The target was the mycobacterial acyl carrier protein AcpA: MKEAINATIQRILRTDRGITANQVLVDDLGFDSLKLFQLITELEDEFDIAISFRDAQNIKTVGDVYTSVAVWFPETAKPAPLGKGTA

The starting design was a 67-residue minibinder: PSPLERLKEAIFATLKAIFRSVTARVKREAAEDDSGEGRRERQATDVELDKTLLAGLAILAEIQKLL

Backbone model:
């Protein structure tokens, strides 16, 4: 999943740079509105998902992209299990 | 959902549809015409698409400010 997302980002940027979760799409990777829409539409088509405006607003970093996609795939989508909070 | 949230999502869905429509047309034209004129038209289409997406995002940003 993350590998497919990274490959899509690299294809849009036409780069072979390593992609890491901490990179900011606009500030670090140089995304503009065109690239952001390209990324969203390609991920929607690739994973057969729907990324809403509310979800898109929360996308600042590559890690946010992972989270937005992972929500649709429960095995990888669950945030850290809450079991740690119950002692 | 709130009327404002519905409007934002409708605008966003429209922008995605425009992007898909324009890029599909560009791919179709590229397949039919790979001349120098075809390349310049594709570049001009990319500029128009970027302007449209920027305008749509500016509208969404203005709506956000009203909140």
């Amino acid at each position: 999943m993350k590998e497919a997302i990274n490959a899509t980002i690299q294809r849009i940027l036409r780069t072979d740079r390593g992609i890491t979760a901490n990179q900011v799409l606009v500030d670090d990777l140089g995304f503009d509105s065109l690239k952001l829409f390209q990324l969203i539409t390609e991920l929607e088509d690739e994973f057969d998902i729907a990324i809403s405006f509310r979800d898109a607003q929360n996308i600042k970093t590559v890690g946010d992209v992972y989270t937005s996609v992972a929500v649709w795939f429960p095995e990888t989508a669950k945030p850290a299990p809450l079991g740690k909070g119950t002692a | 959902p709130s009327p404002l949230e519905r409007l934002k999502e409708a605008i966003f869905a429209t922008l995605k549809a425009i992007f898909r429509s324009v890029t599909a047309r560009v791919k179709r034209e590229a397949a039919e015409d790979d001349s120098g004129e075809g390349r310049r038209e594709r570049q001009a289409t990319d500029v128009e698409l970027d302007k449209t997406l920027l305008a749509g995002l500016a509208i969404l940003a203005e709506i956000q400010k009203l909140l």

The site on AcpA was mostly helical. Its nonpolar surface included Leu34, Phe37, Ile40, Phe53 and Ala56, accompanied by polar Ser33, Gln38, Thr41 and Gln57, acidic Glu44 and Asp45, and basic Arg54. A loop contributed Ile51 and Ser52. The binder met this surface with two helices.

Every structure and every effect on binding described here came from computation, not from measurement. Each trial compared a mutant with the baseline, meaning the best design up to that point.

The first trial made K16Y in the binder's first helix. Lys16 lay against the target's Phe37, Thr41 and Glu44, forming a salt bridge with Glu44 and a hydrogen bond to the backbone of Ile51. As a result of the mutation, predicted affinity fell. The variant could not be placed reliably on the target, but tyrosine has no positive charge, so losing the salt bridge was a plausible cause.

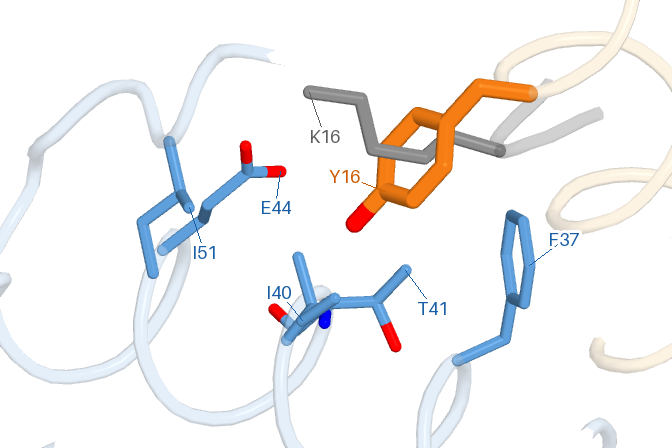
K16Y overlaid on the earlier design's pose, with the old side chain in gray, the new one in orange, and target residues Phe37, Ile40, Thr41, Glu44 and Ile51 in blue. In every panel, a dashed line is a polar contact in that particular model; the discussion ignores those that don't recur across predictions.

F12Q replaced a first-helix ring that touched the target's Phe37, Ile40, Ser52, Phe53 and Ala56. Set against the baseline, the variant showed inferior predicted binding. Its pose was uncertain, though a polar amide would presumably be a poor substitute on such a greasy surface.

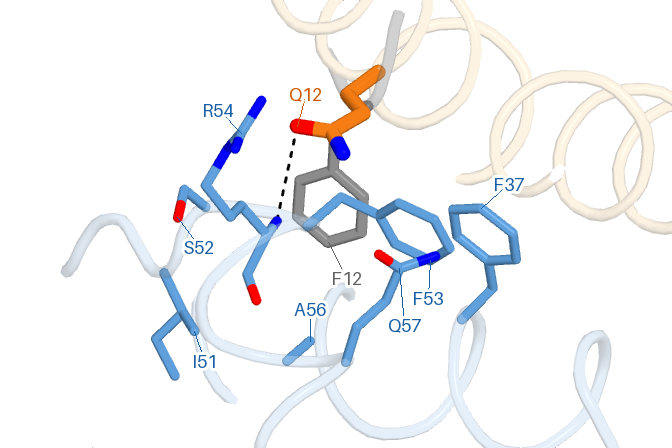
F12Q with nearby target residues, including Phe37, Ser52, Phe53 and Ala56.

In the second helix, L60I altered a leucine resting on the target's Phe53. This mutation boosted predicted binding and joined the baseline. Ile60 still touched Phe53, while the binder's Leu57 lost contact with target Ser33 and its Gln64 lost a hydrogen bond to target Gln57. Isoleucine's branching may have fitted the ring better, but the contacts alone did not explain the gain.

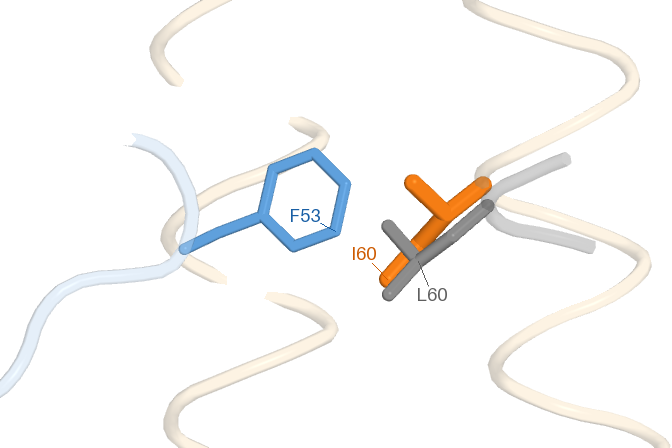
L60I beside the target's Phe53.

L57G removed a second-helix side chain that leaned on the target's Phe37. According to the prediction, it probably impaired binding. No dependable pose emerged. Glycine offers nothing to cover an aromatic ring and tends to loosen helices, and either could have mattered.

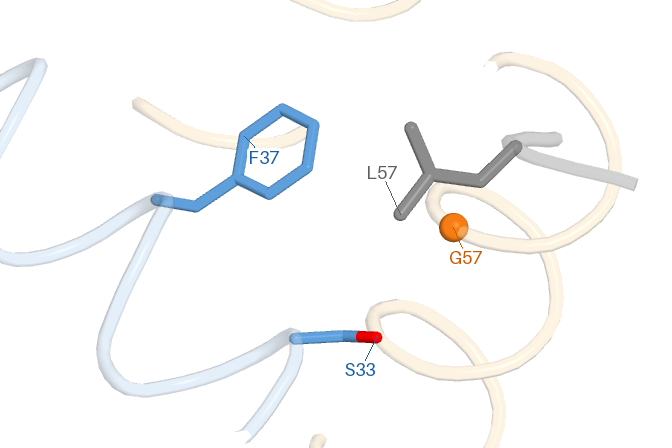
L57G overlaid on the earlier design's pose, with target Ser33 and Phe37.

L54D put an acid in place of a second-helix leucine that touched the target's Ser33. This binder was predicted to outbind the baseline, and the mutation was carried forward. Asp54 formed a hydrogen bond with Ser33, and the bond from binder Gln64 to target Gln57 returned. The serine hydroxyl likely preferred a partner that could accept a hydrogen bond.

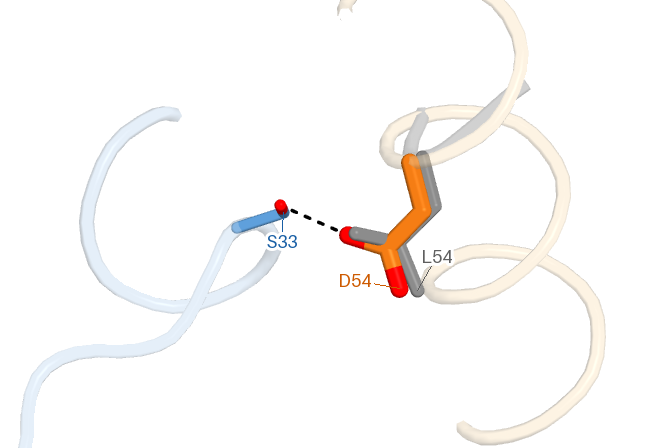
L54D beside the target's Ser33.

T23F changed a first-helix threonine that had no consistent contact with AcpA. Some predicted affinity was lost as a result. Phe23 reached the target's Gln38, but binder Gln64 again lost its hydrogen bond to target Gln57. Laying a ring against a polar side chain may have offered too little in exchange.

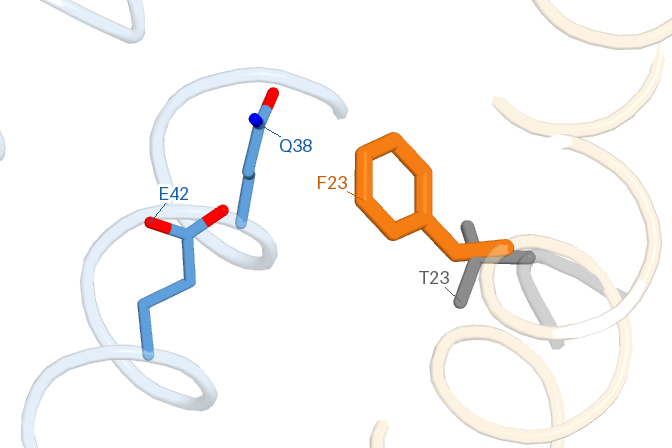
T23F with the target's Gln38 and Glu42.

K16F returned to the binder's Lys16, which touched target Phe37, paired with Glu44 and bonded to the Ile51 backbone. Compared with the baseline, its computed binding was far inferior. There was no trustworthy pose to inspect. Both aromatic replacements had now fared badly, suggesting that this spot favored lysine's charged, hydrogen-bonding tip.

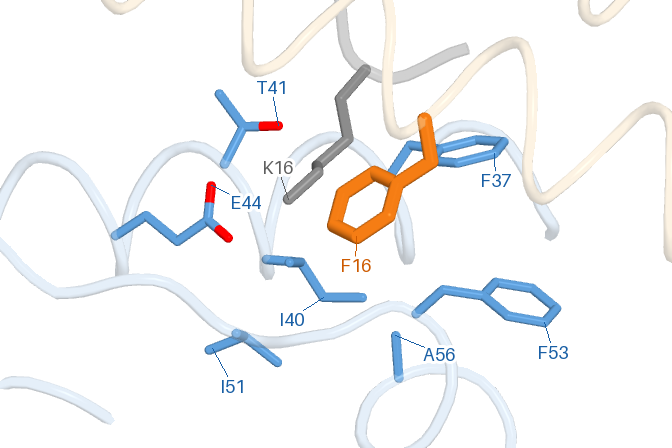
K16F among target residues including Phe37, Thr41, Glu44 and Ile51.

K8I swapped a different first-helix lysine, one that lay against the target's Phe53. In this binder, the mutation greatly boosted predicted binding, and it was kept. Ile8 touched the same ring, although binder Phe12 lost contact with target Ile40. Lys8 had made no salt bridge to the target, so isoleucine probably supplied a better nonpolar surface without sacrificing a charge pair across the interface.

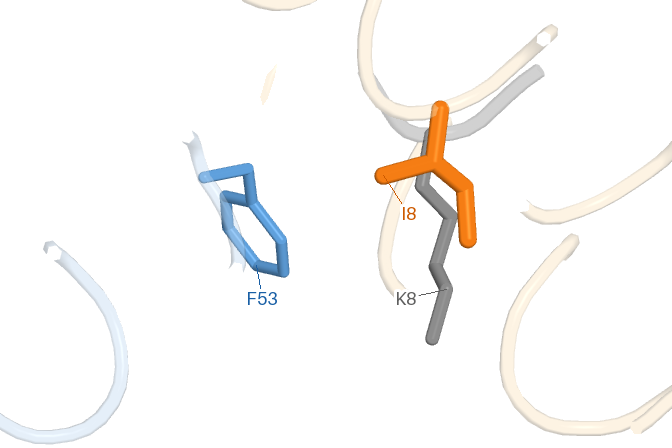
K8I beside the target's Phe53.

Next door, E9P replaced a glutamate that touched the target's Ser52 and Phe53 and hydrogen-bonded to the backbone of Phe53 and Arg54. The modelling indicated that it probably weakened binding. Pro9 made no lasting contact with AcpA. The missing hydrogen bonds were a likely cause, perhaps compounded by proline's tendency to disrupt helices.

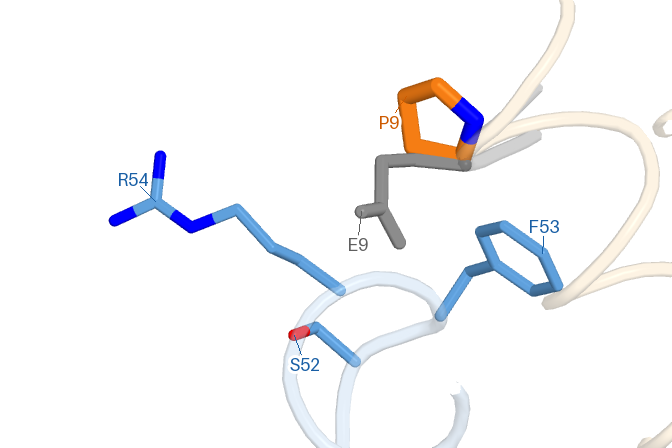
E9P with the target's Ser52, Phe53 and Arg54.

L57Y enlarged the binder leucine that sat against the target's Phe37. This variant was predicted to underperform the baseline by a wide margin, even though Tyr57 touched both Phe37 and Phe53 of the target. The contacts did not account for the drop. Together with the glycine result, it hinted at a need for a nonpolar side chain of about leucine's size.

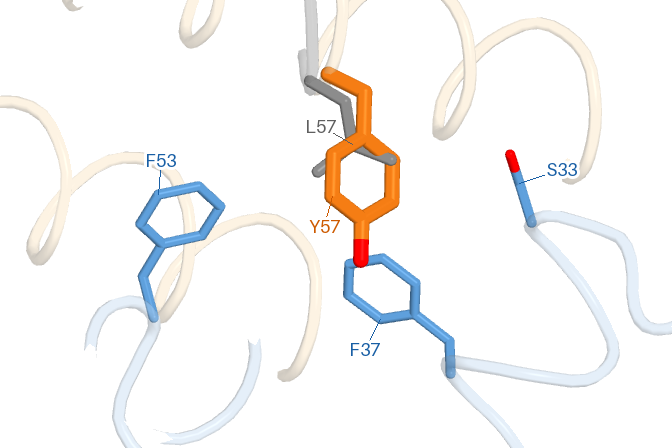
L57Y with the target's Ser33, Phe37 and Phe53.

F12Q was then tried on the updated baseline, where Phe12 touched the target's Phe37, Ser52, Phe53 and Ala56. The result was a large loss of predicted affinity, and again the pose was unresolved. The gains elsewhere had apparently not made this ring dispensable.

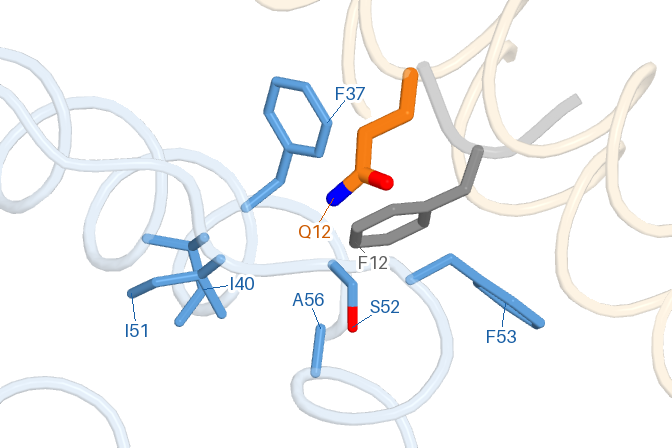
F12Q among target residues including Phe37, Ile40, Phe53 and Ala56.

D54P replaced the binder aspartate that hydrogen-bonded to the target's Ser33. Against the baseline, its modelled binding was much poorer. Pro54 had no stable target contact, and the first helix's contacts shifted too. Binder Phe12 traded target Ala56 for Ile40, binder Phe19 left target Leu34, and binder Arg20 settled against target Asp45 while losing its bond to the Thr41 backbone. Besides removing a hydrogen bond, proline may have distorted the second helix and changed how the whole binder sat.

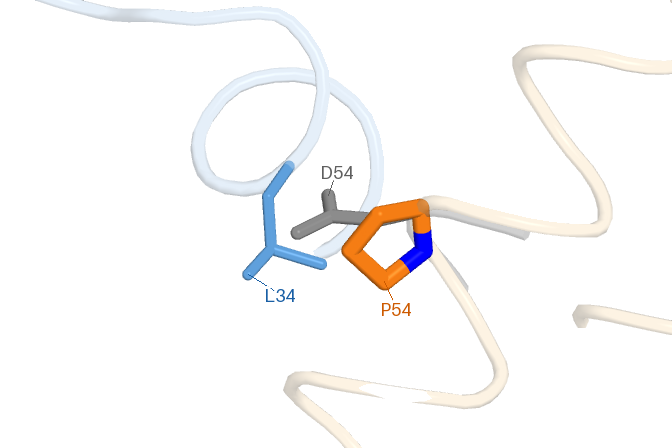
D54P with the old binder overlaid on the new pose, showing target Leu34.

F12W offered a larger ring to the target's Phe37, Ser52, Phe53 and Ala56, the partners of binder Phe12. It did not appreciably alter predicted binding, so phenylalanine stayed. Trp12 kept those partners, reached target Ile40 and hydrogen-bonded to the Ile51 backbone, while binder Phe19 lost contact with target Leu34. The position seemed to accommodate either large aromatic, with gains and losses perhaps cancelling.

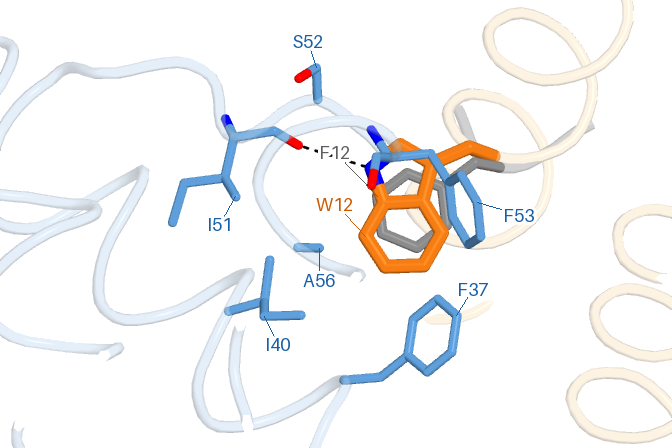
F12W with the target's Phe37, Ile40, Ile51, Ser52, Phe53 and Ala56.

Near the end of the second helix, Q64W replaced a glutamine that touched the target's Phe53 and hydrogen-bonded to its Gln57. By the computed ranking, this probably hurt binding. Trp64 lay against both residues but made no hydrogen bond, suggesting that bulk did not compensate for the polar pairing.

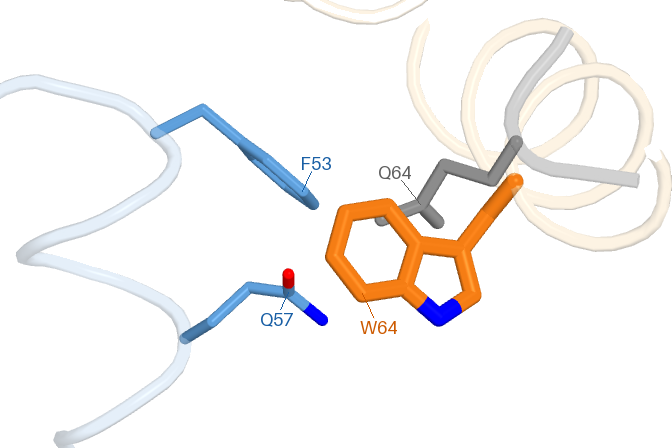
Q64W with the target's Phe53 and Gln57.

L53F changed the binder's Leu53, a second-helix residue nestled against the target's Ser33, Leu34 and Phe37. The variant was predicted to fall far short of the baseline. The new ring kept Leu34 and Phe37 but lost Ser33. That small change hardly explained so large a drop, though a rigid ring may have fitted poorly in leucine's space.

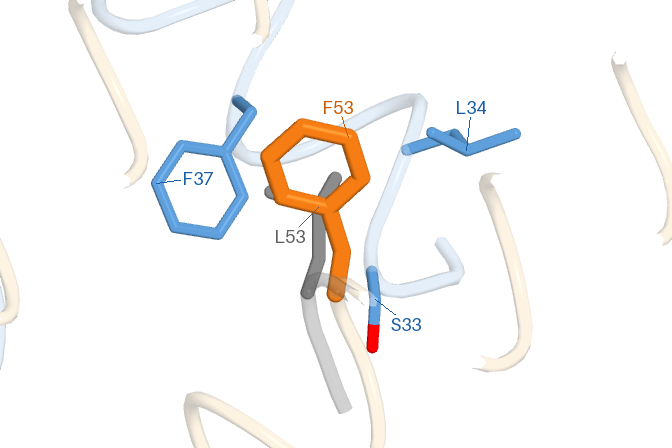
L53F with the target's Ser33, Leu34 and Phe37.

D50G removed a second-helix aspartate that touched the target's Leu34 and hydrogen-bonded to its backbone, while sitting near the target's Asp32. Predicted affinity was gained as a result, and the mutation entered the baseline. Gly50 only grazed Leu34. Relief of repulsion between the two acids probably outweighed the lost hydrogen bond.

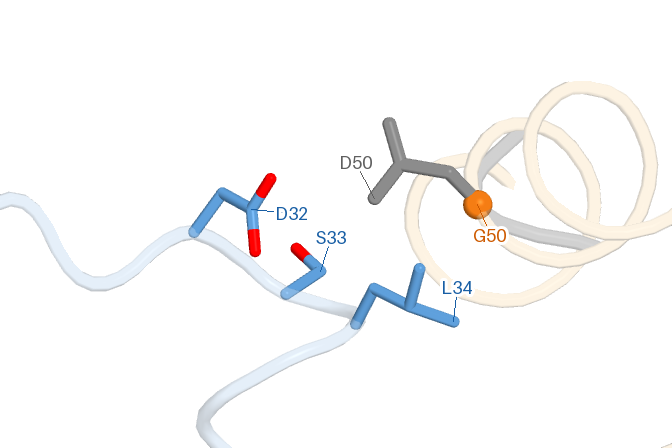
D50G with the target's Asp32, Ser33 and Leu34.

F12L put a smaller nonpolar side chain where binder Phe12 met the target's Phe37, Ser52, Phe53 and Ala56. Set against the baseline, its predicted binding was far inferior. Leu12 reached only Phe37 and Phe53, and binder Lys16 lost contact with target Thr41. Alongside the glutamine and tryptophan results, this suggested that the position needed a broad aromatic surface as well as hydrophobicity.

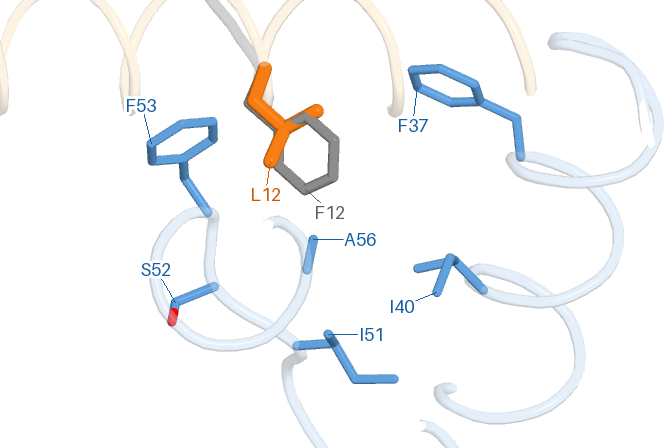
F12L among target residues including Phe37, Ser52, Phe53 and Ala56.

The best design overall carried K8I, D50G, L54D and L60I. It was predicted to bind far better than the start, with a confidently modelled interface.

Its sequence was: PSPLERLIEAIFATLKAIFRSVTARVKREAAEDDSGEGRRERQATDVELGKTLDAGLAIIAEIQKLL

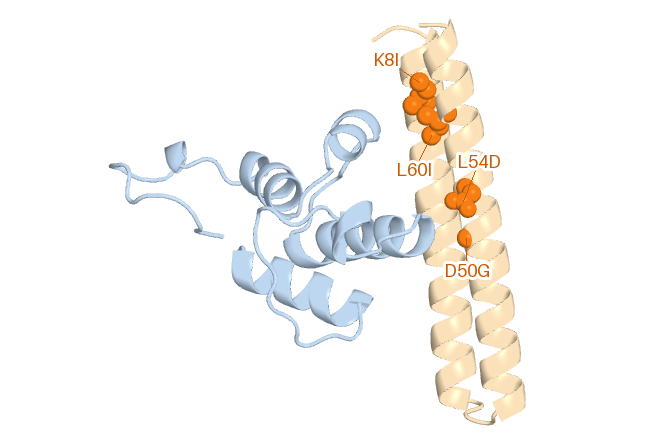
The final complex, with the target in pale blue, the binder in pale orange, and the side chains that differ from the start as orange spheres.

The predictions favored a binder that covered AcpA's Phe37 and Phe53 with well-fitted nonpolar side chains. A large aromatic at binder position 12, either phenylalanine or tryptophan, spanned both rings. Isoleucines at binder positions 8 and 60 suited target Phe53, and leucines at binder positions 53 and 57 suited target Phe37. The binder's Leu15, Phe19 and Leu49 extended the cover over target Phe37 and Leu34, although they were never varied.

Around that core, the predictions favored specific polar partners: binder Lys16 for target Glu44 and the Ile51 backbone, binder Glu9 for the backbone of target Phe53 and Arg54, binder Asp54 for target Ser33, and binder Gln64 for target Gln57. The binder's Arg20, also untested, paired with target Glu44 and Asp45. At binder position 50, near target Asp32, glycine was preferred to aspartate.

The binder changes to avoid, by the same predictions, were proline at position 9 or 54, glutamine or leucine at 12, and glycine at 57. Aromatic replacements at 16, 23, 53, 57 and 64 were also disfavored, even where the new ring touched more of the target.